Scientist: The target is the addiction module antitoxin RelB, from Desulfobacterales.

Target sequence: MAYRLIYHADVKNTDLPKIDNKNKAMIKRAIKEHLAMQPEKYGSPLRRTLKGYWKLRVGDYRVIFKISGYDIFILGIMNRKSVYSQINKRVVVQ

Starting binder: SIENEEELREIMNKYRELFIEALDAKDEDAIEDTHLRALEDLKEVLDPEEFEEYAQRILMLVIMVIIFVADLLEEEEERRRRKGGGGKNQ

Structure prediction before any mutation:
Amino acid sequence: MAYRLIYHADVKNTDLPKIDNKNKAMIKRAIKEHLAMQPEKYGSPLRRTLKGYWKLRVGDYRVIFKISGYDIFILGIMNRKSVYSQINKRVVVQ
Amino acid sequence: SIENEEELREIMNKYRELFIEALDAKDEDAIEDTHLRALEDLKEVLDPEEFEEYAQRILMLVIMVIIFVADLLEEEEERRRRKGGGGKNQ
């Protein structure tokens, strides 16, 4: 049974456009073929205050998601190598 | 106002440094504490709509940082098991 994939607008408008076509295709394939089919097999749950959130590893990328019933909410896609730059970019006055 | 904007900048600079320090230390408890304290300070200087926007961005950052730390710790544990720690029980 396949889960319904629901992408947050930021994933479509910000995360995916910044990723080159090769990695974007690899990530979309992993989401469609692995995550949507068996999210608890391929994903890893986060703990502590982030209980309820999950990660999927795709090369250097991590897909952040939640599971609710038969829906998977794709909340973010990040390059693991960019975490320091993300702090500097996101913890700023808009 | 200008005073609120300066206070907001000071808050964001403070917590940017604290998030980096917690990340360098691979300290998940410190990351979570930093998150809660940032929200408390932001709530005092932002109206509700502004607060929601900043809170949402910071939550996604916290998730990213926690994932990075968890990945590092998993990689270190995996490396330890392969290099010679894998057979050490007891």

All structures and changes in binding here are predictions, not measurements.

Is the binder mutant with p.Leu8Val and p.Met64Gln expected to gain or lose affinity?

Colleague: It is expected to lose affinity, so the starting design remains our baseline. In helix 1, Leu8 rests against the target's Val93, which the shorter valine hardly reaches. In helix 3, Gln64 keeps methionine's contact with the target's Met78 but loses its Gln86. Reduced nonpolar packing may be the cause, though either mutation could be responsible.

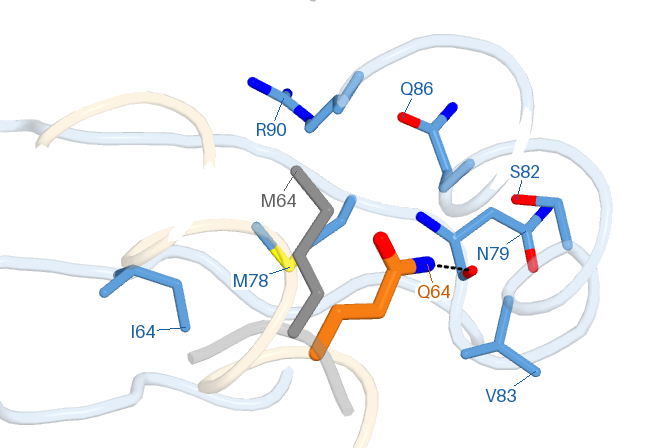
The p.Met64Gln site near target Met78 and Gln86, with the old side chain gray, the new one orange and target residues blue. Here and below, any dashes link polar atoms that lie close in one sampled model; the text counts only contacts that most of the models share.

Scientist: Would p.Tyr15Met with p.Glu74Lys make a stronger or weaker candidate?

Colleague: Weaker, the prediction suggests. Tyr15 in helix 1 only grazes the target's Val91, and methionine makes no lasting contact. Neither residue at position 74, in helix 3, engages the target steadily. The cost may be indirect, since the binder's Arg9, Met12 and Arg16 lose packing along the target's Val91 to Val93, with Arg16 turning to target Ile87.

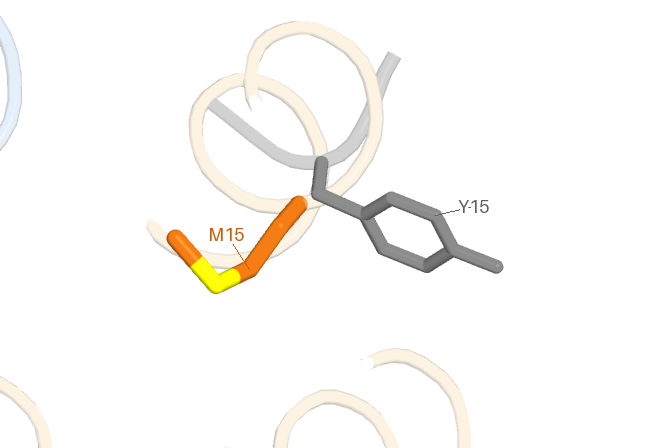
The p.Tyr15Met site, with no target residue close enough to draw.

Scientist: Give a verdict on p.Glu32Ser with p.Arg57Ser: tighter, looser or the same?

Colleague: Looser, as modelled. Glu32 in helix 2 forms a salt bridge with target Arg48 and a hydrogen bond with target Thr49. Arg57 in helix 3 hydrogen-bonds to the target's backbone at Arg90 and Val92. Both serines appear too short to keep those bonds, and their separate costs are unknown.

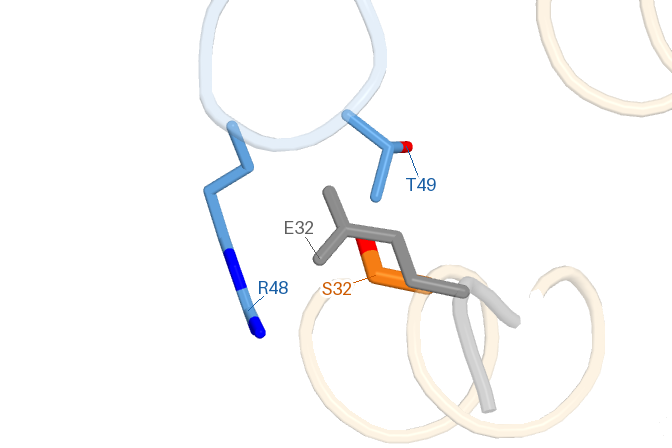
The p.Glu32Ser site beside target Arg48 and Thr49.

Scientist: Briefly, what is the expected effect of p.Phe68Tyr?

Colleague: Essentially no change in binding is expected, so it isn't kept. Phe68 in helix 3 lies against the target's Arg80 and Val83. Tyrosine, with its added hydroxyl, keeps only the valine contact, while the binder's Asp71 and Glu74 gain salt bridges to the target's Arg57.

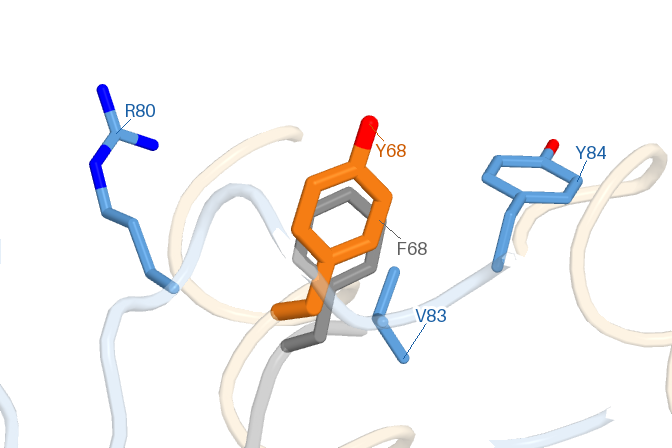
The p.Phe68Tyr site with target Arg80, Val83 and Tyr84.

Scientist: Up, down or flat: how does binding respond to p.Tyr54Trp together with p.Phe68Tyr?

Colleague: Roughly flat, by prediction, so the baseline stands. Tyr54 in helix 3 touches the target's Val93 and hydrogen-bonds to its Gln94 backbone. Tryptophan loses that bond but spans target Val91 and Val93, perhaps an even trade. Tyr68 here keeps both of phenylalanine's partners.

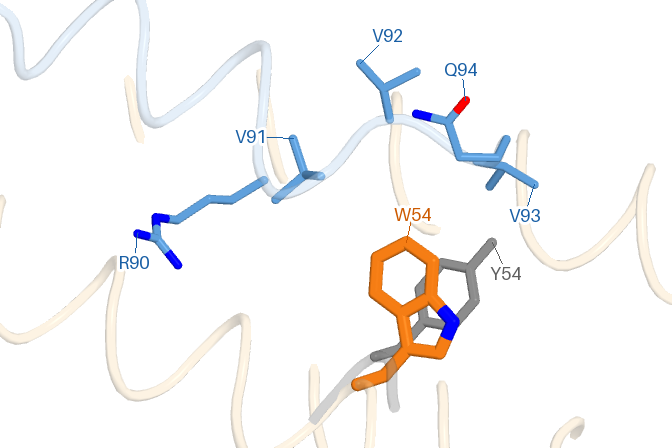
The p.Tyr54Trp site along target Arg90 to Gln94.

Scientist: Is p.Glu32Leu expected to enhance or reduce affinity?

Colleague: It is expected to reduce it. Leucine sits against the target's Arg48 and Leu50, but cannot make glutamate's salt bridge to that arginine or its hydrogen bond to target Thr49. Some helix 1 contacts also disappear. As a single mutation, it suggests that nonpolar packing cannot replace the polar bonds here.

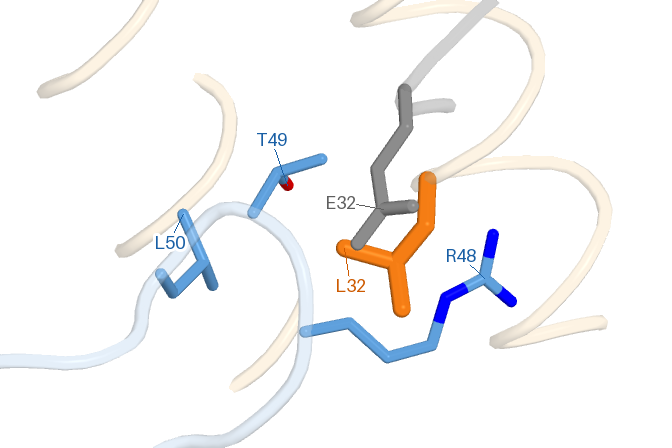
The p.Glu32Leu site with target Arg48, Thr49 and Leu50.

Scientist: Would the p.Phe19Met mutant be a stronger or weaker candidate?

Colleague: Weaker, going by the model. Phe19 in helix 1 presses against the target's Ile87, which methionine merely brushes. The binder's Met12, Arg16 and Tyr54 also lose contacts along target Val91 to Val93. A rigid ring probably supports this region better than a flexible chain.

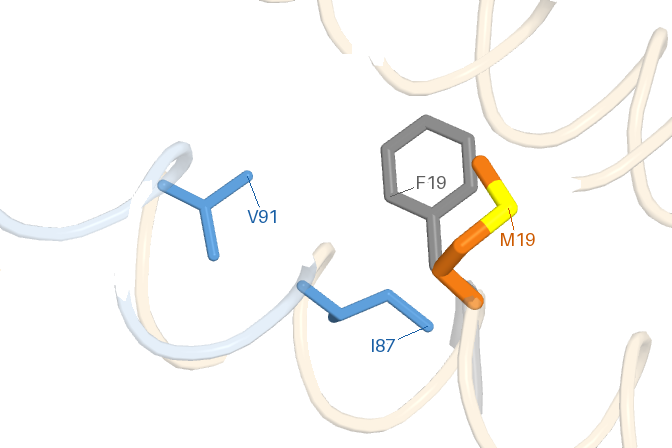
The p.Phe19Met site near target Ile87 and Val91.

Scientist: Your verdict on p.Gln56Asn: tighter, looser or the same?

Colleague: About the same in predicted binding, and it isn't carried forward. Neither amide holds a steady contact with the target from this helix 3 position, which may be why shortening the side chain matters little.

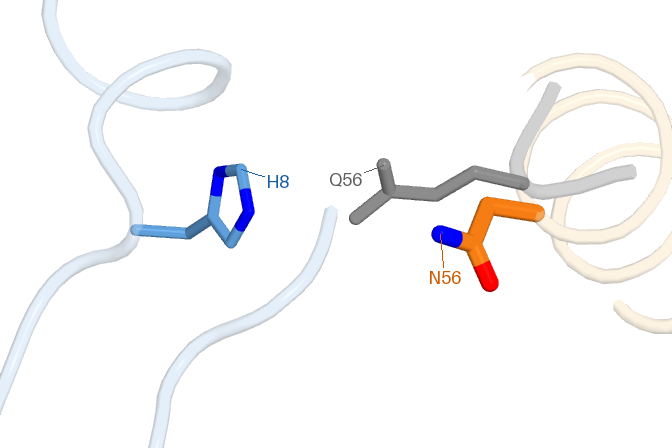
The p.Gln56Asn site with target His8.

Scientist: In short, what should p.Ile66Val do to binding?

Colleague: It is expected to enhance binding, and this mutant becomes the baseline. Both isoleucine and valine meet the target's Leu50 from helix 3. Elsewhere, the binder's Phe19 gains contact with target Val91, and its Glu32 gains a hydrogen bond to the backbone of target Thr49. Removing one carbon may let the surfaces settle together more closely.

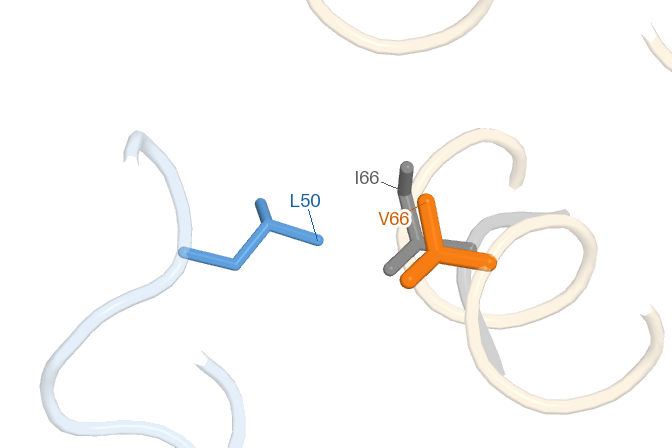
The p.Ile66Val site beside target Leu50.

Scientist: Does p.Asp33Glu send binding up, down or leave it flat?

Colleague: Down, as computed. In the new baseline, Asp33 in helix 2 forms a salt bridge with the target's Arg48. Glutamate has the same charge but finds no stable partner, and the contact between binder Phe19 and target Val91 goes too. The extra length apparently misplaces the charge.

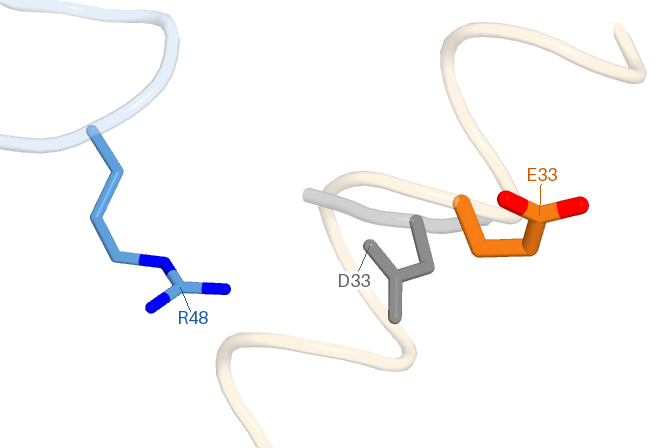
The p.Asp33Glu site with target Arg48.

Scientist: Should we expect p.Val65Leu to be affinity-enhancing or affinity-reducing?

Colleague: It is expected to be enhancing, and joins p.Ile66Val in the baseline. Leucine in helix 3 contacts the same target residues as valine, Val83 and Ile87, and may fill that nonpolar patch more fully. The backbone of the binder's Arg57 also gains a hydrogen bond to target Arg90.

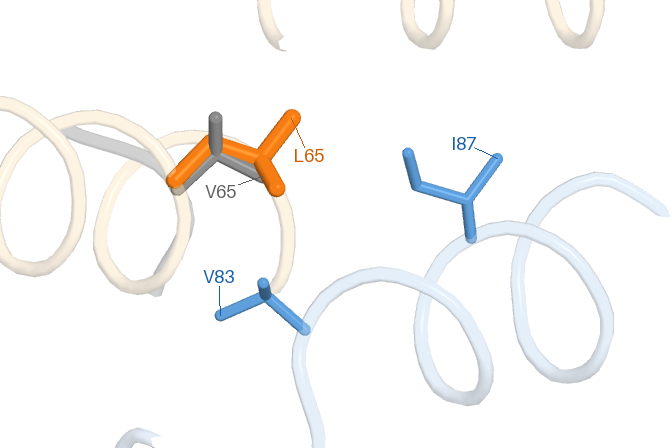
The p.Val65Leu site with target Val83 and Ile87.

Scientist: Would p.Leu61Trp give a stronger or weaker candidate?

Colleague: Weaker, it seems from the prediction. Leu61 in helix 3 nestles among the target's Gln86, Ile87 and Arg90. Tryptophan keeps these and adds target Val91, but the binder's Leu8, Met12 and Arg16 lose contacts along target Val91 to Val93. The large ring may nudge that stretch away from helix 1.

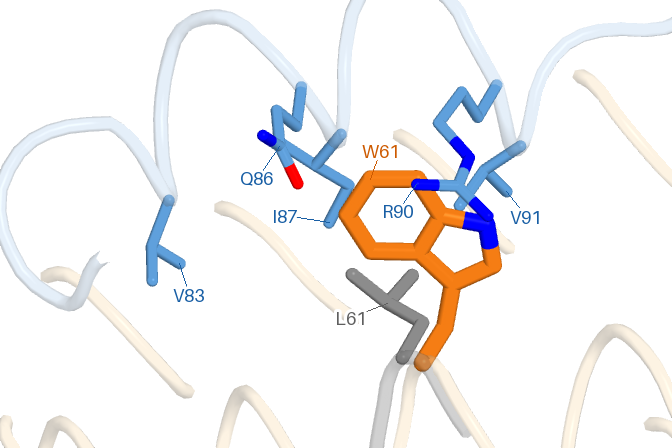
The p.Leu61Trp site among target Gln86, Ile87, Arg90 and Val91.

Scientist: And p.Phe68Tyr on this baseline: tighter, looser or the same?

Colleague: Much the same, as modelled, so phenylalanine stays. Both rings lie against the target's Arg80 and Val83. Across the tyrosine mutants, the hydroxyl looks tolerated but offers no evident benefit.

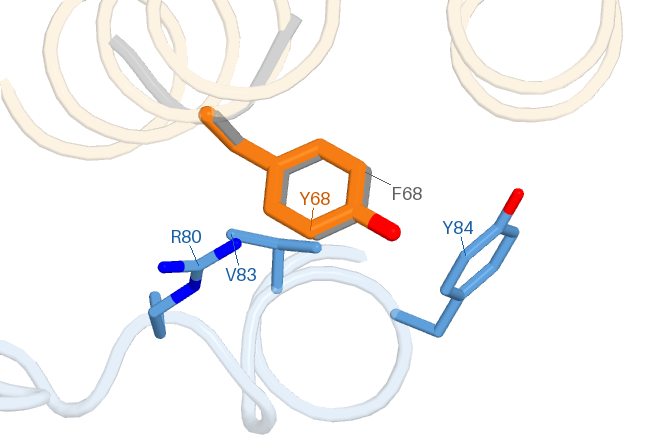
The p.Phe68Tyr site beside target Arg80, Val83 and Tyr84.

Scientist: What is the short answer for p.Leu61Phe?

Colleague: It is expected to diminish binding. Phenylalanine keeps the target's Ile87 and Arg90, trading Gln86 for Val91. The binder's Glu28 and Asp29 gain salt bridges to target Arg47, but its Leu8, Met12 and Phe19 each lose packing. As with tryptophan, a ring here seems to unsettle helix 1's contacts.

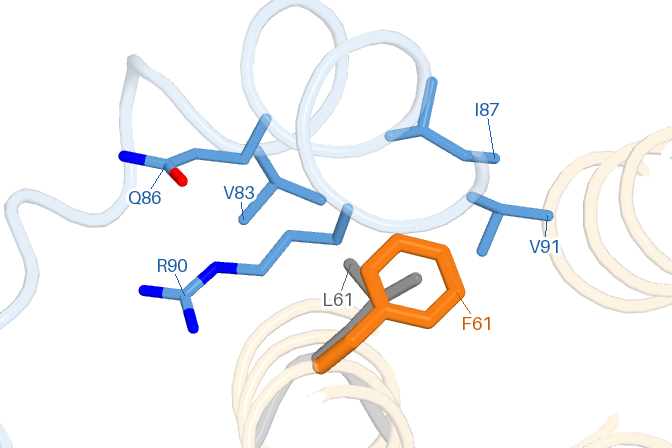
The p.Leu61Phe site among target Gln86, Ile87, Arg90 and Val91.

Scientist: Up, down or flat for p.Ile20Phe with p.Asp29Asn?

Colleague: Predicted binding goes up, and both enter the baseline. Ile20 in helix 1 touches only the target's Ile87, whereas phenylalanine also covers its Tyr84 and Asn88. In helix 2, neutral Asn29 replaces aspartate's salt bridge to target Arg48 with a hydrogen bond. The binder's Arg57 also gains a hydrogen bond to target Gln94. Broader aromatic packing is a plausible reason, but neither mutation appears alone.

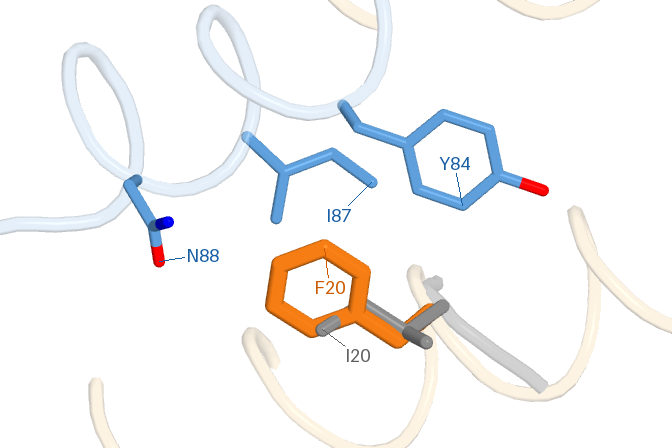
The p.Ile20Phe site with target Tyr84, Ile87 and Asn88.

Scientist: Is p.Glu32Asp with p.Leu61Met expected to enhance or reduce affinity?

Colleague: It is expected to reduce it greatly. The shorter Asp32 retains the salt bridge to target Arg48 and the side-chain hydrogen bond to target Thr49, but loses packing against that arginine and the bond to the threonine's backbone. Met61 keeps leucine's partners and adds target Val91, as both aromatic replacements do. These modest shifts don't explain so large a drop, or show which mutation matters more.

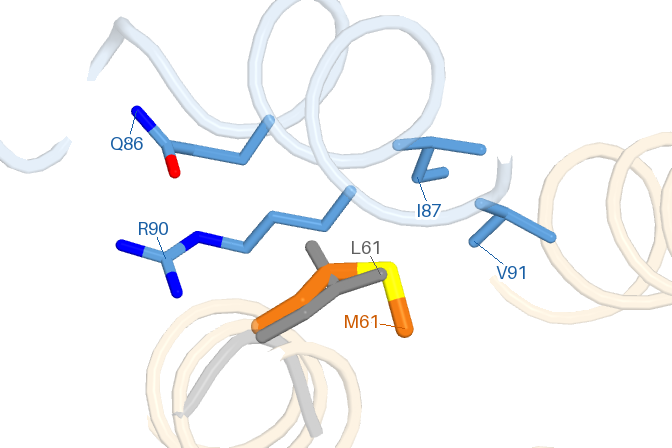
The p.Leu61Met site with target Gln86, Ile87, Arg90 and Val91.

Scientist: Would p.Tyr54Trp by itself make a stronger or weaker candidate?

Colleague: Weaker, according to the model. Tryptophan again spans the target's Val91 and Val93, giving up tyrosine's packing and backbone hydrogen bond at target Gln94. The bond from binder Arg57's backbone to target Arg90 also goes. The same mutation is neutral alongside p.Phe68Tyr in the starting design, which lacks that bond, so its cost may depend on the surrounding interface.

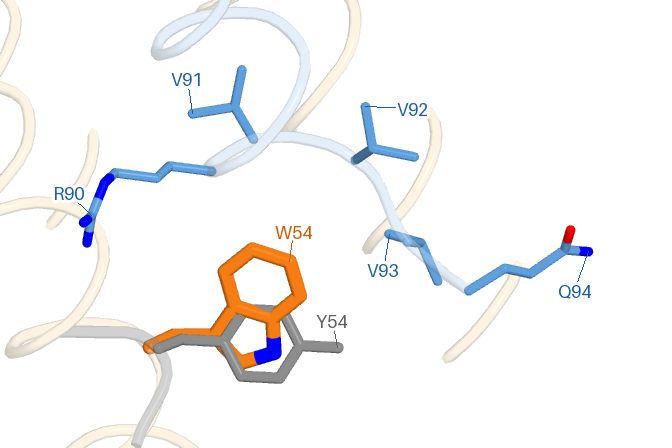
The p.Tyr54Trp site near target Val91, Val93 and Gln94.

Scientist: Give a verdict on p.Met12Gln with p.Glu75Ala: tighter, looser or the same?

Colleague: Looser, by prediction. Gln12 in helix 1 preserves methionine's contacts with the target's Val91 and Val92 and adds a hydrogen bond to its Val93 backbone. However, the binder's Leu8 loses target Val93, and binder Arg16 loses target Val91. In helix 3, alanine removes Glu75's salt bridge to target Arg80. Losses at either site could outweigh the new bond.

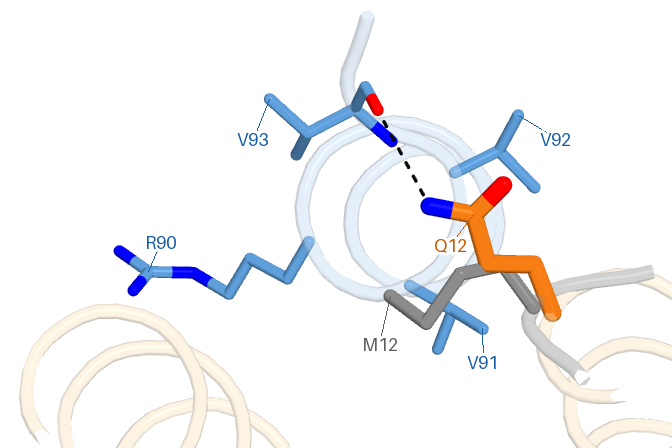
The p.Met12Gln site along target Arg90 to Val93.

Scientist: Briefly, what effect is expected from p.Leu59Ile with p.Glu75Met?

Colleague: They are expected to diminish binding. Leucine and isoleucine at position 59, in helix 3, both lean on the target's Tyr53. Uncharged Met75 only skims target Arg80, and binder Arg57 loses its hydrogen bond to target Gln94. Both mutants lacking Glu75 fare worse, suggesting its salt bridge matters, though each carries another mutation.

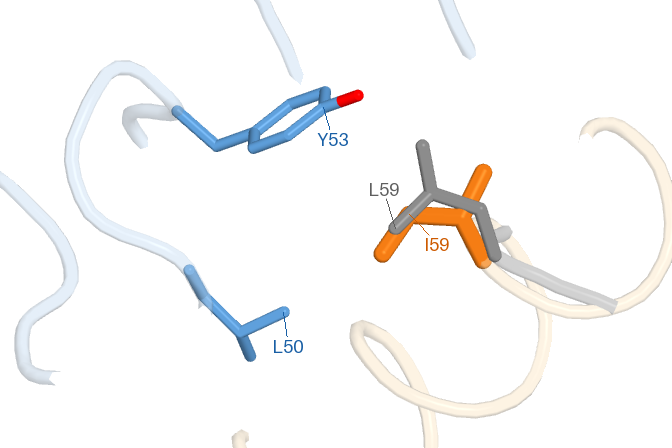
The p.Leu59Ile site with target Leu50 and Tyr53.

Scientist: Which design is best overall?

Colleague: The one carrying p.Ile20Phe, p.Asp29Asn, p.Val65Leu and p.Ile66Val. Its predicted binding is far better than the starting design's, and its interface is modelled with confidence.

Final binder: SIENEEELREIMNKYRELFFEALDAKDENAIEDTHLRALEDLKEVLDPEEFEEYAQRILMLVIMLVIFVADLLEEEEERRRRKGGGGKNQ

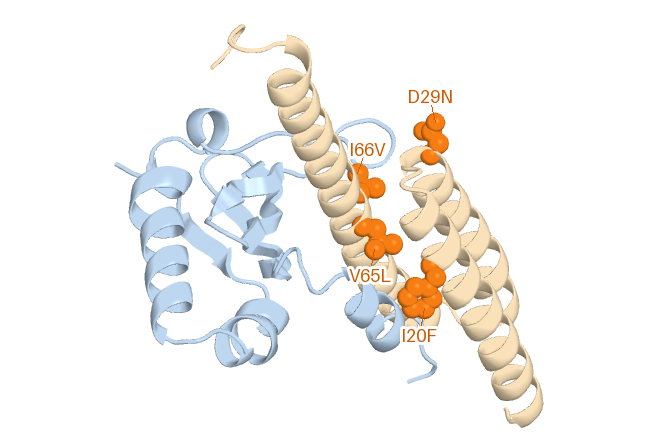
The whole final complex, with the target pale blue, the binder pale orange and side chains that differ from the start as orange spheres.

Scientist: What does this target want from a binder?

Colleague: The predictions favor nonpolar side chains of carefully matched size. The binder's Phe19, Phe20, Leu61 and Leu65 gather around target Ile87, while a compact Val66 suits target Leu50. The binder's Ile63 and Ile67 cover target Ile64, though neither is varied here. Along the target's Val91 to Gln94, the models favor keeping the packing and hydrogen bonds from binder Leu8, Met12, Arg16, Tyr54 and Arg57.

They also favor well-placed polar partners for the target's basic residues: binder Glu32 and Asn29 at target Arg48, with Asp33 retained nearby, binder Asp71 at target Lys55 and Arg62, and probably binder Glu75 at target Arg80. Binder position 68 accepts either phenylalanine or tyrosine.

In the binder, the predictions argue against aromatic rings at 61, methionine at 19, leucine at 32, a longer acid at 33 and, in the final interface, tryptophan at 54. An added contact at one position can come with losses elsewhere, particularly between helix 1 and the target's run of valines.